Learning a binder interface one replacement at a time

The target is a DUF2958 domain-containing protein from Verrucomicrobiaceae, and the binder is a 65-residue minibinder.

Target sequence: MPLIPEHLRRELVLNYRITDVAPHAEVATPDHRPEVRLFTPNANAVWLLTELNPDTNVAFGLGDLGVGSPELGYIDLDELEALAAVEGFEIEVDLEFDTMRRLSEWAERARVAGRIEDW

Starting binder sequence: DARRREGLREFRRFIARRLRRIWPNISDAGLEALLSRLFIGDDLDPVLADYFEEFLEERRREERR

Here is the predicted structure of the unmutated complex.
């Protein structure tokens, strides 16, 4: 079962393509709003995703593994899906997640707090 | 067909609104440069094909209301 529902995956791919074409218009790299929140119900990991390269299945976003160091970076969804198949380890999508805040705002708040907090 | 071409024009306007939200001060020329990369004549960038088909399906659902 795919970790990210199709309608959310399509939002991530659209954002990826917009970022990919941005250099042609001499605009700043876009600061997208995260479209997807993944979390571990039995642990302390959270990921906020803005983009997904559909050719490589690598996402971009803010990751927090519950160790006090939330970081922006690339997140390999093939690896996350493999982890989610491990008995006793669960990763779920937050179907209620909706934010008007940009990823950079989430990253700064998380840096100060030492973890991704809902706001 | 005519419905698909109309849908593509509406999708182009939808994408243009998304781009202006990302870059509120984008020039018309910058916007057109971005749109010309995403839409080549009647062709859509294949990466967005699934998004466009869902966009069309949502419009069909709304029309059936």
């Amino acid at each position: 079962m795919p970790l990210i529902p199709e309608h959310l995956r399509r939002e991530l791919v659209l954002n990826y393509r917009i970022t990919d074409v941005a250099p042609h218009a001499e605009v700043a790299t876009p600061d997208h709003r995260p479209e997807v929140r993944l979390f571990t119900p039995n642990a302390n990991a959270v990921w906020l995703l803005t983009e997904l390269n559909p050719d490589t299945n690598v996402a971009f976003g803010l990751g927090d593994l519950g160790v006090g160091s939330p970081e922006l970076g690339y997140i390999d969804l093939d690896e996350l899906e493999a982890l989610a198949a491990v008995e006793g380890f669960e990763i779920e999508v937050d179907l209620e997640f909706d934010t008007m805040r940009r990823l950079s705002e989430w990253a700064e708040r998380a840096r100060v707090a030492g973890r991704i907090e809902d706001w | 067909d005519a419905r698909r071409r109309e849908g593509l024009r509406e999708f182009r306007r939808f994408i243009a609104r998304r781009l202006r939200r990302i870059w509120p001060n984008i020039s018309d020329a910058g916007l057109e440069a971005l749109l010309s990369r995403l839409f080549i004549g009647d062709d859509l960038d294949p990466v967005l094909a699934d998004y466009f088909e869902e966009f069309l399906e949502e419009r069909r659902r709304e029309e059936r209301r």

The verdicts below come from predicted interface scores, not measured affinities, and the structures are computed too, so whether any of these designs really binds is unknown.

Q: The first candidate makes two replacements in the binder, I15H in helix 1 and Y51N in helix 3. How does it compare with the starting design?

A: It scores far below it, so the starting design remains the working design. Y51 packs against the target's R10, E11 and L14 and hydrogen-bonds to E11; N51 keeps only the R10 contact. H15 still touches the target's L14, but a polar ring probably suits that leucine less well than isoleucine does. The two effects cannot be separated here.

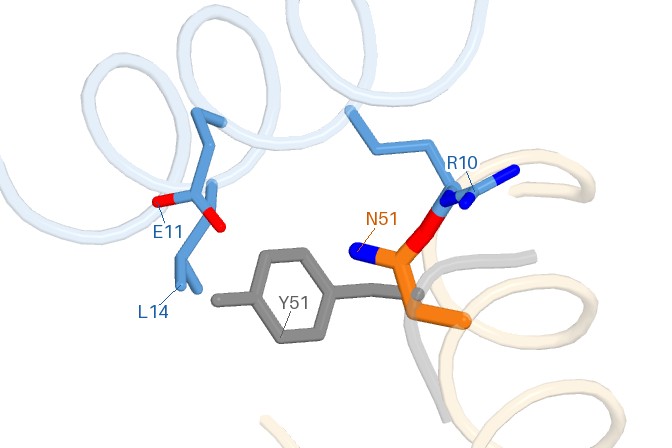
Close-up of Y51N, with the old side chain in gray, the new one in orange and the target's R10, E11 and L14 in blue. The close-ups each come from a single predicted structure, whose polar contacts are dashed; the text follows the consensus of the predictions, so the two can differ.

Q: What if Y51 keeps its aromatic ring but loses its hydroxyl, as Y51F, while its helix 3 neighbor changes by D50H?

A: This candidate also ranks far worse, and the working design stands. F51 still packs on the target's R10, E11 and L14, but the hydrogen bond to E11 is gone. H50 still touches R10, though it gives up an acid that suits this arginine's positive charge. Either loss may contribute, and the pair doesn't say which matters more.

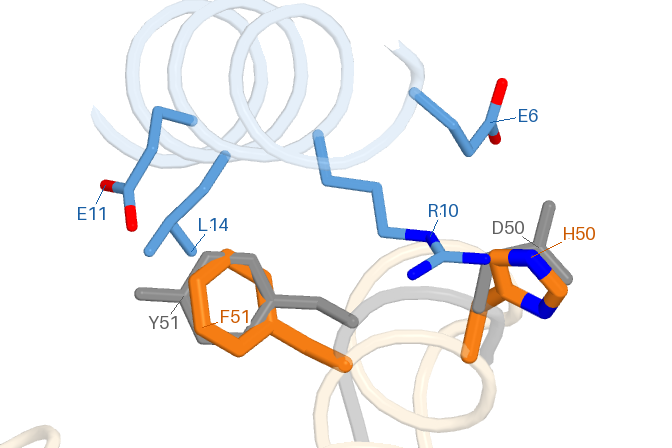
Close-up of Y51F and D50H, with the target's E6, R10, E11 and L14.

Q: P24 sits in the loop after helix 1 and has no steady contact with the target. What does P24G do?

A: The predicted effect is positive, and G24 is carried forward into the working design. Glycine touches nothing on the target either, so any benefit must be indirect. Nearby, R18 gains a salt bridge with the target's E35, the backbone of I22 gains a hydrogen bond to R102, and W23 now packs on A28. Perhaps the more flexible glycine lets the loop settle better.

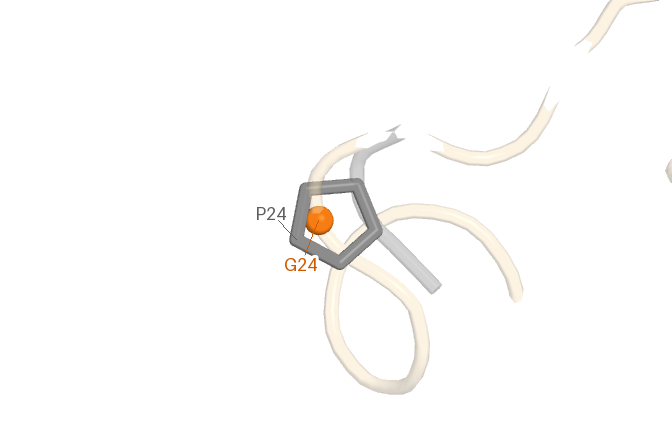
Close-up of P24G, where no target residue is close enough to be drawn.

Q: Next door in the same loop is W23. Can a smaller greasy side chain replace it, as W23L?

A: In silico, this candidate underperforms the working design by a wide margin and is dropped. W23 packs on the target's I18, A22, V27, A28 and P30, and its side chain hydrogen-bonds to the backbone of A28. L23 keeps only V27 and P30. Leucine is smaller and has no polar group, which likely explains much of the drop, even though other binder residues pick up a few new contacts.

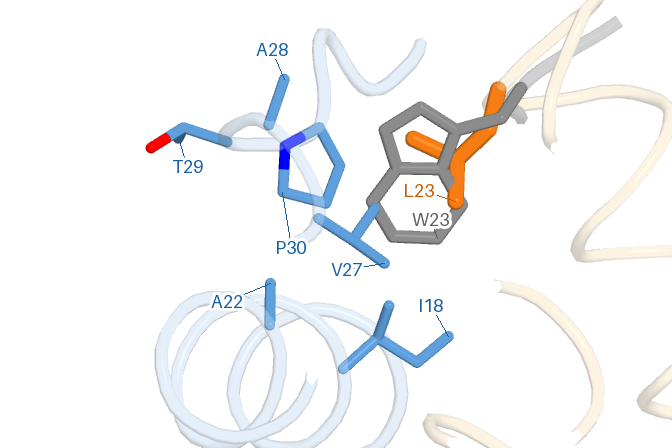
Close-up of W23L, with the target's I18, A22, V27, A28, T29 and P30.

Q: The next candidate pairs G30Q, at the helix 2 end of the interface, with I40P, in a loop away from the target. Does the pair help?

A: It outperforms the working design in silico, and both replacements are carried forward. G30 makes only marginal contact with the target, whereas Q30 packs on V27 and hydrogen-bonds to the backbone of E26. A longer, polar side chain plausibly suits that exposed backbone. Position 40 has no steady target contact before or after, so the share owed to I40P is unknown.

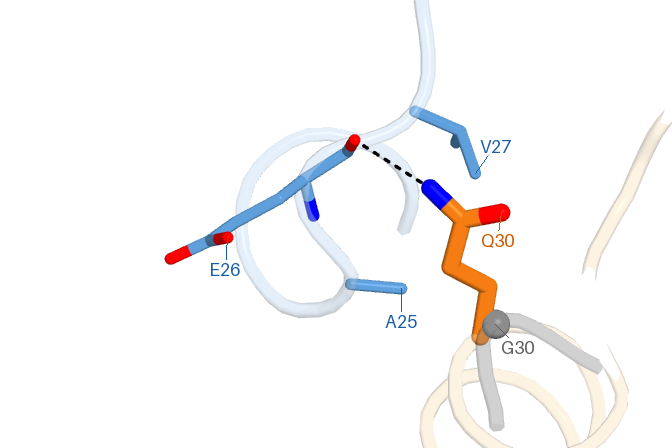
Close-up of G30Q, with the target's A25, E26 and V27.

Q: L34 lies in helix 2, facing the target's helix. What happens when it becomes polar, as L34N?

A: The candidate is inferior by the score, and the working design is unchanged. L34 packs on the target's V21 and A25, while N34 reaches only A25. Asparagine is shorter and polar, so it is probably a poor partner for a valine and an alanine.

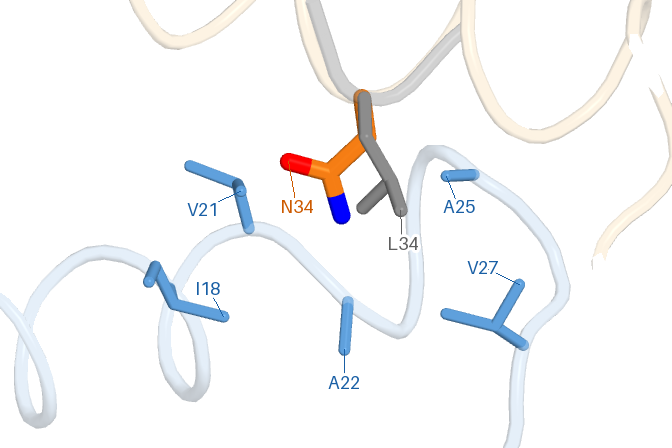
Close-up of L34N, with the target's I18, V21, A22, A25 and V27.

Q: Two distant positions change together: I26H in the loop before helix 2, and E54V in helix 3. Is the result better or worse?

A: Far worse, so neither is kept. H26 still packs on the target's V27, but V54 loses the salt bridge that E54 makes with R10, keeping only packing. Valine has no charge to offer an arginine, which may be part of the cost. Contacts elsewhere also go, including the hydrogen bond from R37 to H24, and the two replacements cannot be told apart.

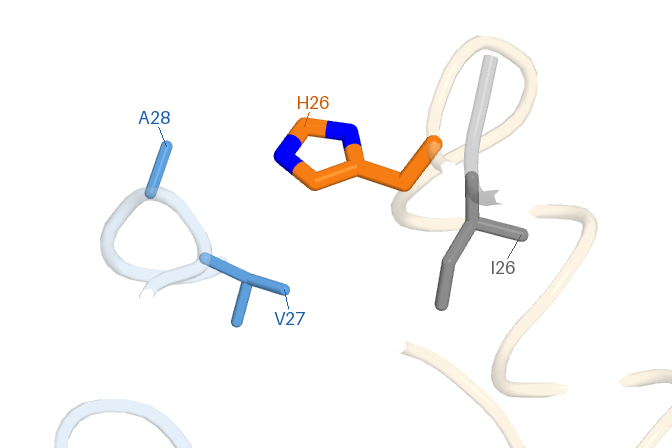
Close-up of I26H, with the target's V27 and A28.

Q: If position 34 should be greasy, would a larger ring do, as L34F, combined with Y51F in helix 3?

A: This candidate ranks worse, and the working design stays. F34 touches more of the target than L34 did, adding I18, A22 and V27 to V21 and A25. Yet F51 again lacks the hydrogen bond to E11, and R18 loses its links to N15 and E35. More contact at one position evidently does not guarantee a better score, and the pair leaves open which replacement is to blame.

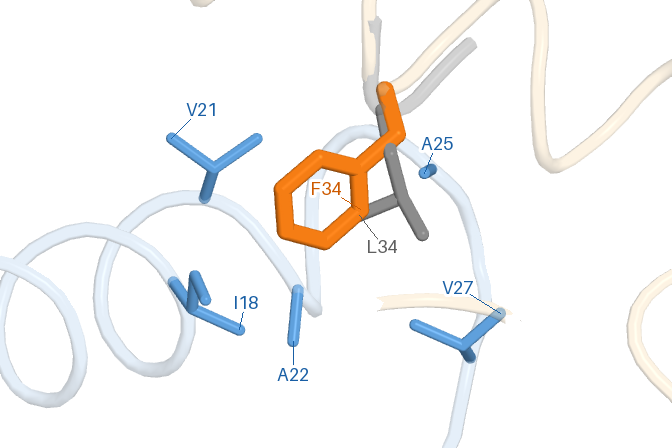
Close-up of L34F, with the target's I18, V21, A22, A25 and V27.

Q: A33 is a small helix 2 residue against the target's A25. Is there room for A33T?

A: The candidate scores about level with the working design, which is kept. T33 holds the A25 contact and adds H24. Threonine is only slightly larger than alanine, so a small effect is unsurprising.

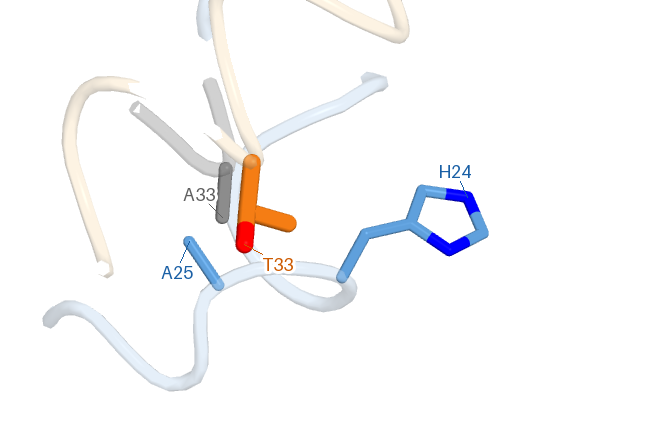
Close-up of A33T, with the target's H24 and A25.

Q: What does I15L, a swap between two greasy side chains in helix 1, do on its own?

A: Very little: it ranks about the same, and the working design is retained. Both side chains pack on the target's L14. They are alike in size and greasiness, which fits the flat result.

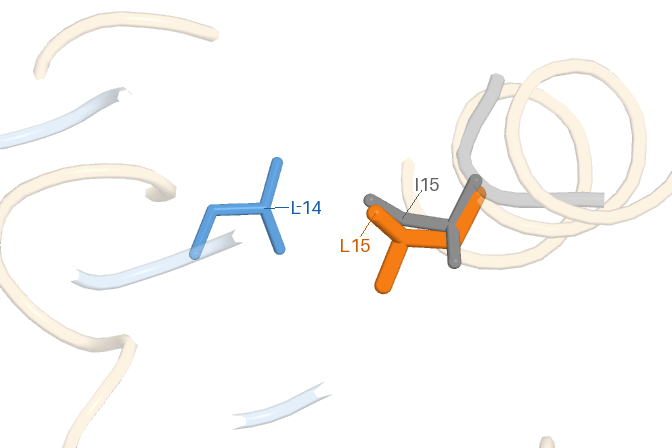
Close-up of I15L, with the target's L14.

Q: Now a charge is removed and another added: R18I in helix 1 and L38K in helix 2. How does this candidate fare?

A: It scores far below the working design and is set aside. In the working design, R18 forms salt bridges with the target's E11 and E35, hydrogen-bonds to N15 and packs on L14, while L38 packs on V21. Isoleucine cannot pair with those acids, and lysine puts a charge where a greasy residue sat. The prediction settles on no reliable placement for this variant, so its new contacts cannot be read, nor the blame divided.

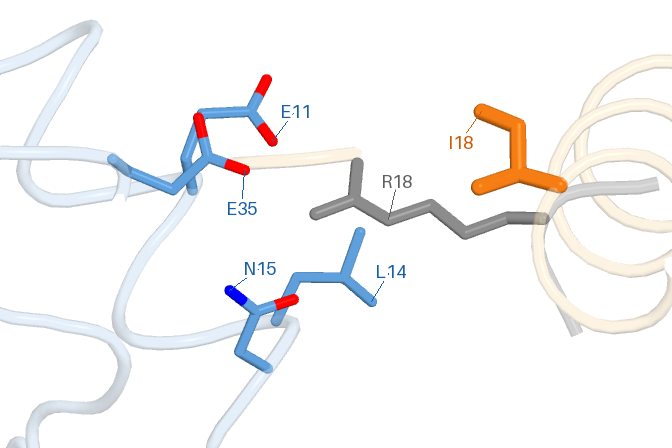
Close-up of R18I, the variant laid onto the earlier design's pose, with the target's E11, L14, N15 and E35.

Q: What if two more positions turn acidic, R37E in helix 2 and V47D in helix 3?

A: The predicted effect is close to neutral, and the working design stays. E37 still packs on the target's V21 and H24 but loses the hydrogen bond to H24. D47 gains a salt bridge with R17, as opposite charges would allow, though it also sits near the like-charged D55. Gains and losses may roughly cancel.

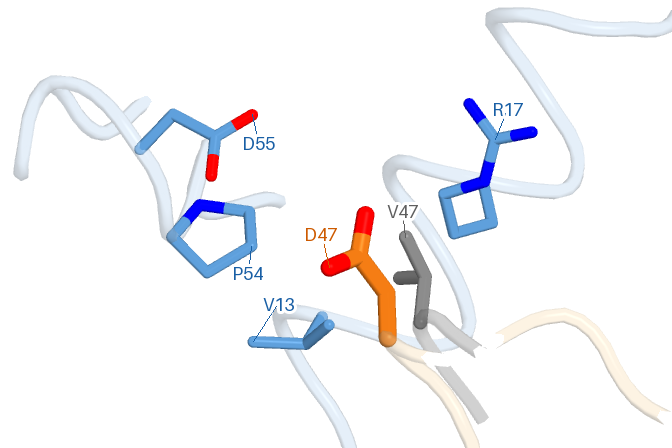
Close-up of V47D, with the target's V13, R17, P54 and D55.

Q: The same helix 2 face gets another pair, L34I and R37Y. Does it matter?

A: Hardly: the candidate ranks about equal, and the working design is not replaced. I34 keeps A25 but loses V21, while Y37 still packs on V21 and H24 without the hydrogen bond to H24. Position 34 at least stays greasy, which may help limit the cost.

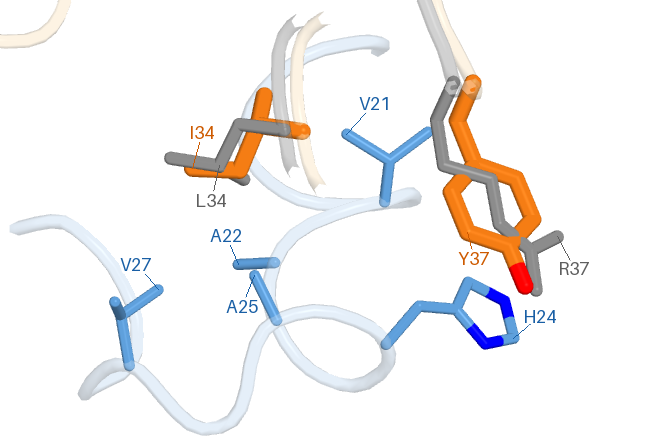
Close-up of R37Y and L34I, with the target's V21, A22, H24, A25 and V27.

Q: I15L returns, this time with D45V in the loop before helix 3. What changes?

A: The candidate ranks worse and is not adopted. L15 packs on the target's L14 as before, and since I15L alone was about neutral, suspicion falls on D45V. D45 forms a salt bridge with R17; V45 has almost no contact with it, and an uncharged, greasy side chain is a weak match for arginine.

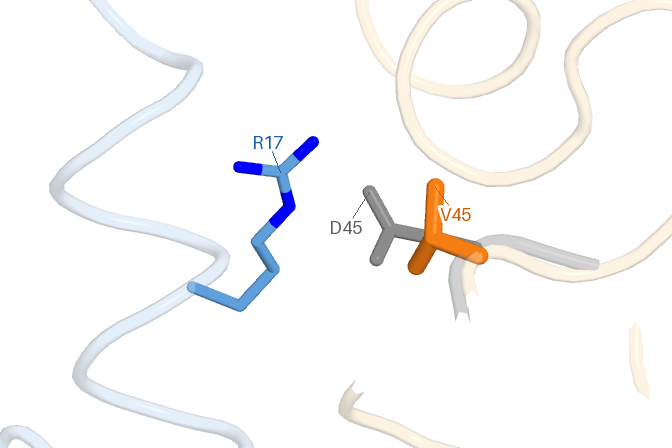
Close-up of D45V, with the target's R17.

Q: Could flexible greasy side chains serve in the loop, as W23M with I26L?

A: By the score this candidate is inferior, so W23 and I26 remain. M23 packs on the target's V27 and P30 but loses I18, A22 and the hydrogen bond to the backbone of A28. L26 still packs on V27, as I26 did. The loss of the large aromatic side chain is the likelier cause, though the pair does not prove it.

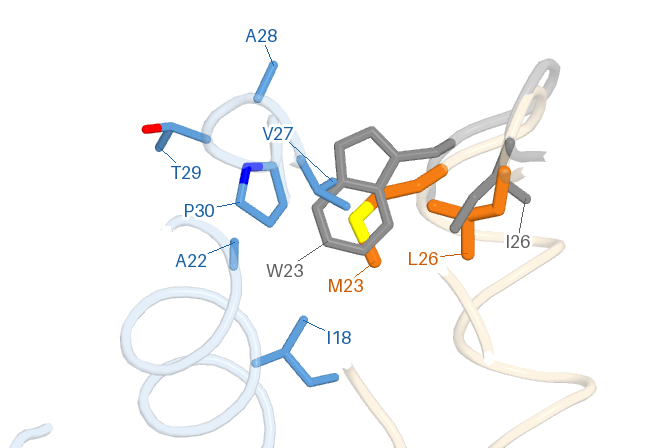
Close-up of W23M and I26L, with the target's I18, A22, V27, A28, T29 and P30.

Q: Two acids become their neutral, polar counterparts, D45N in the loop and E54Q in helix 3. Is the loss of charge costly?

A: Not by this prediction: the candidate scores about the same, and the working design carries on. Both salt bridges vanish, D45 with the target's R17 and E54 with R10. Q54 still packs on R10, while N45 has no steady contact. The contacts alone would suggest a penalty, so they do not explain this result.

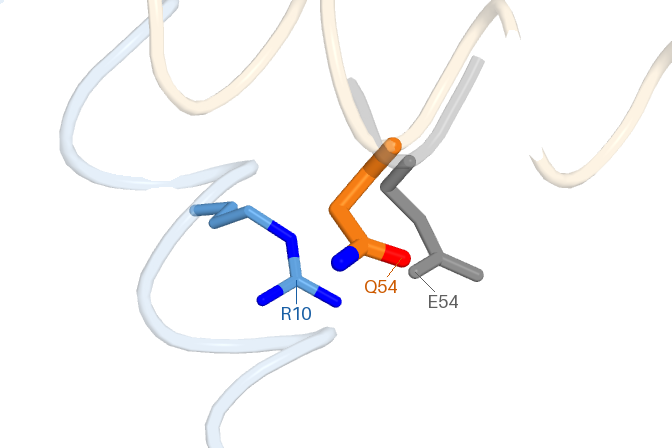
Close-up of E54Q, with the target's R10.

Q: Position 34 is tested once more, alone, with the long and flexible L34M. Does it improve matters?

A: It neither gains nor loses noticeably, and L34 is kept. M34 packs on the target's I18, V21, A22 and A25, more than L34 reaches. It is greasy like leucine, which fits a near-equal score.

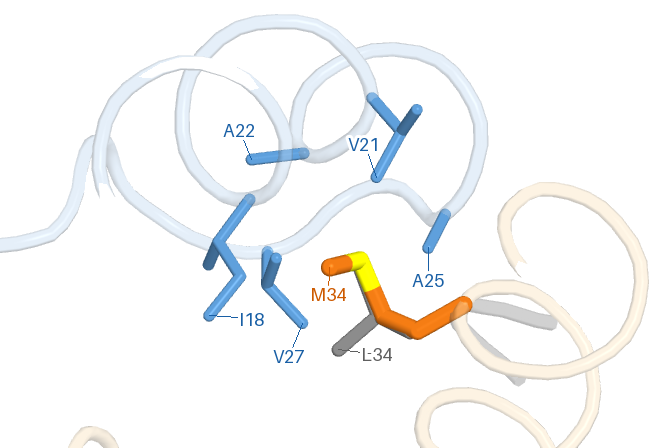
Close-up of L34M, with the target's I18, V21, A22, A25 and V27.

Q: I22 sits near the end of helix 1. What does the larger, partly polar I22Y do?

A: It ranks far worse than the working design, which stands. I22 packs on the target's I18 and P30, and its backbone hydrogen-bonds to R102. Y22 hydrogen-bonds to N15 and H32 and packs on P30 and H32, but loses I18 and R102. The new polar links apparently do not repay that loss, perhaps because tyrosine is too bulky here.

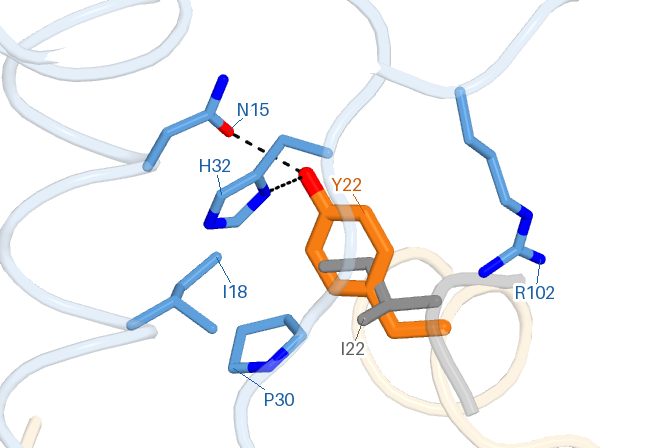
Close-up of I22Y, with the target's N15, I18, P30, H32 and R102.

The best design overall is therefore the start plus P24G, G30Q and I40P, and it ranks better than the start.

Final binder sequence: DARRREGLREFRRFIARRLRRIWGNISDAQLEALLSRLFPGDDLDPVLADYFEEFLEERRREERR

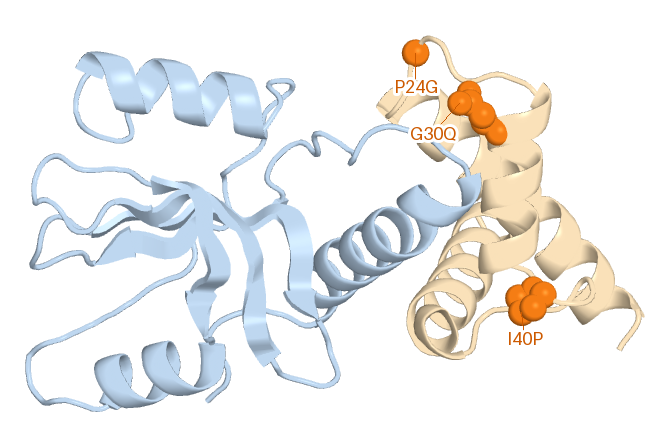
The whole final complex, with the target in pale blue, the binder in pale orange and the side chains that differ from the start as orange spheres.

What do the predictions favor against this target? Its greasy patch around I18, V21, A22, A25, V27 and P30 wants matching side chains. W23 looks most demanding: leucine alone costs a great deal, and methionine, in a pair, also ranks worse. I22 should not become tyrosine. Position 34 accepts leucine or methionine, and isoleucine in a pair, but not asparagine; phenylalanine is doubtful. Position 15 takes isoleucine or leucine equally.

At the polar edge, Y51 is best kept, since every candidate lacking its hydroxyl ranks worse, though always alongside another replacement. R18 suits the target's E11 and E35, but its one test was also paired. Facing R10 and R17, positions 54 and 45 tolerate neutral polar side chains together, while valine appears in losing candidates at both, with the clearer case at 45. Position 37 seems forgiving, as its two replacements came in neutral pairs. Finally, residues that barely meet the target still deserve attention: G24 helps on its own, and Q30 with P40 helps as a pair.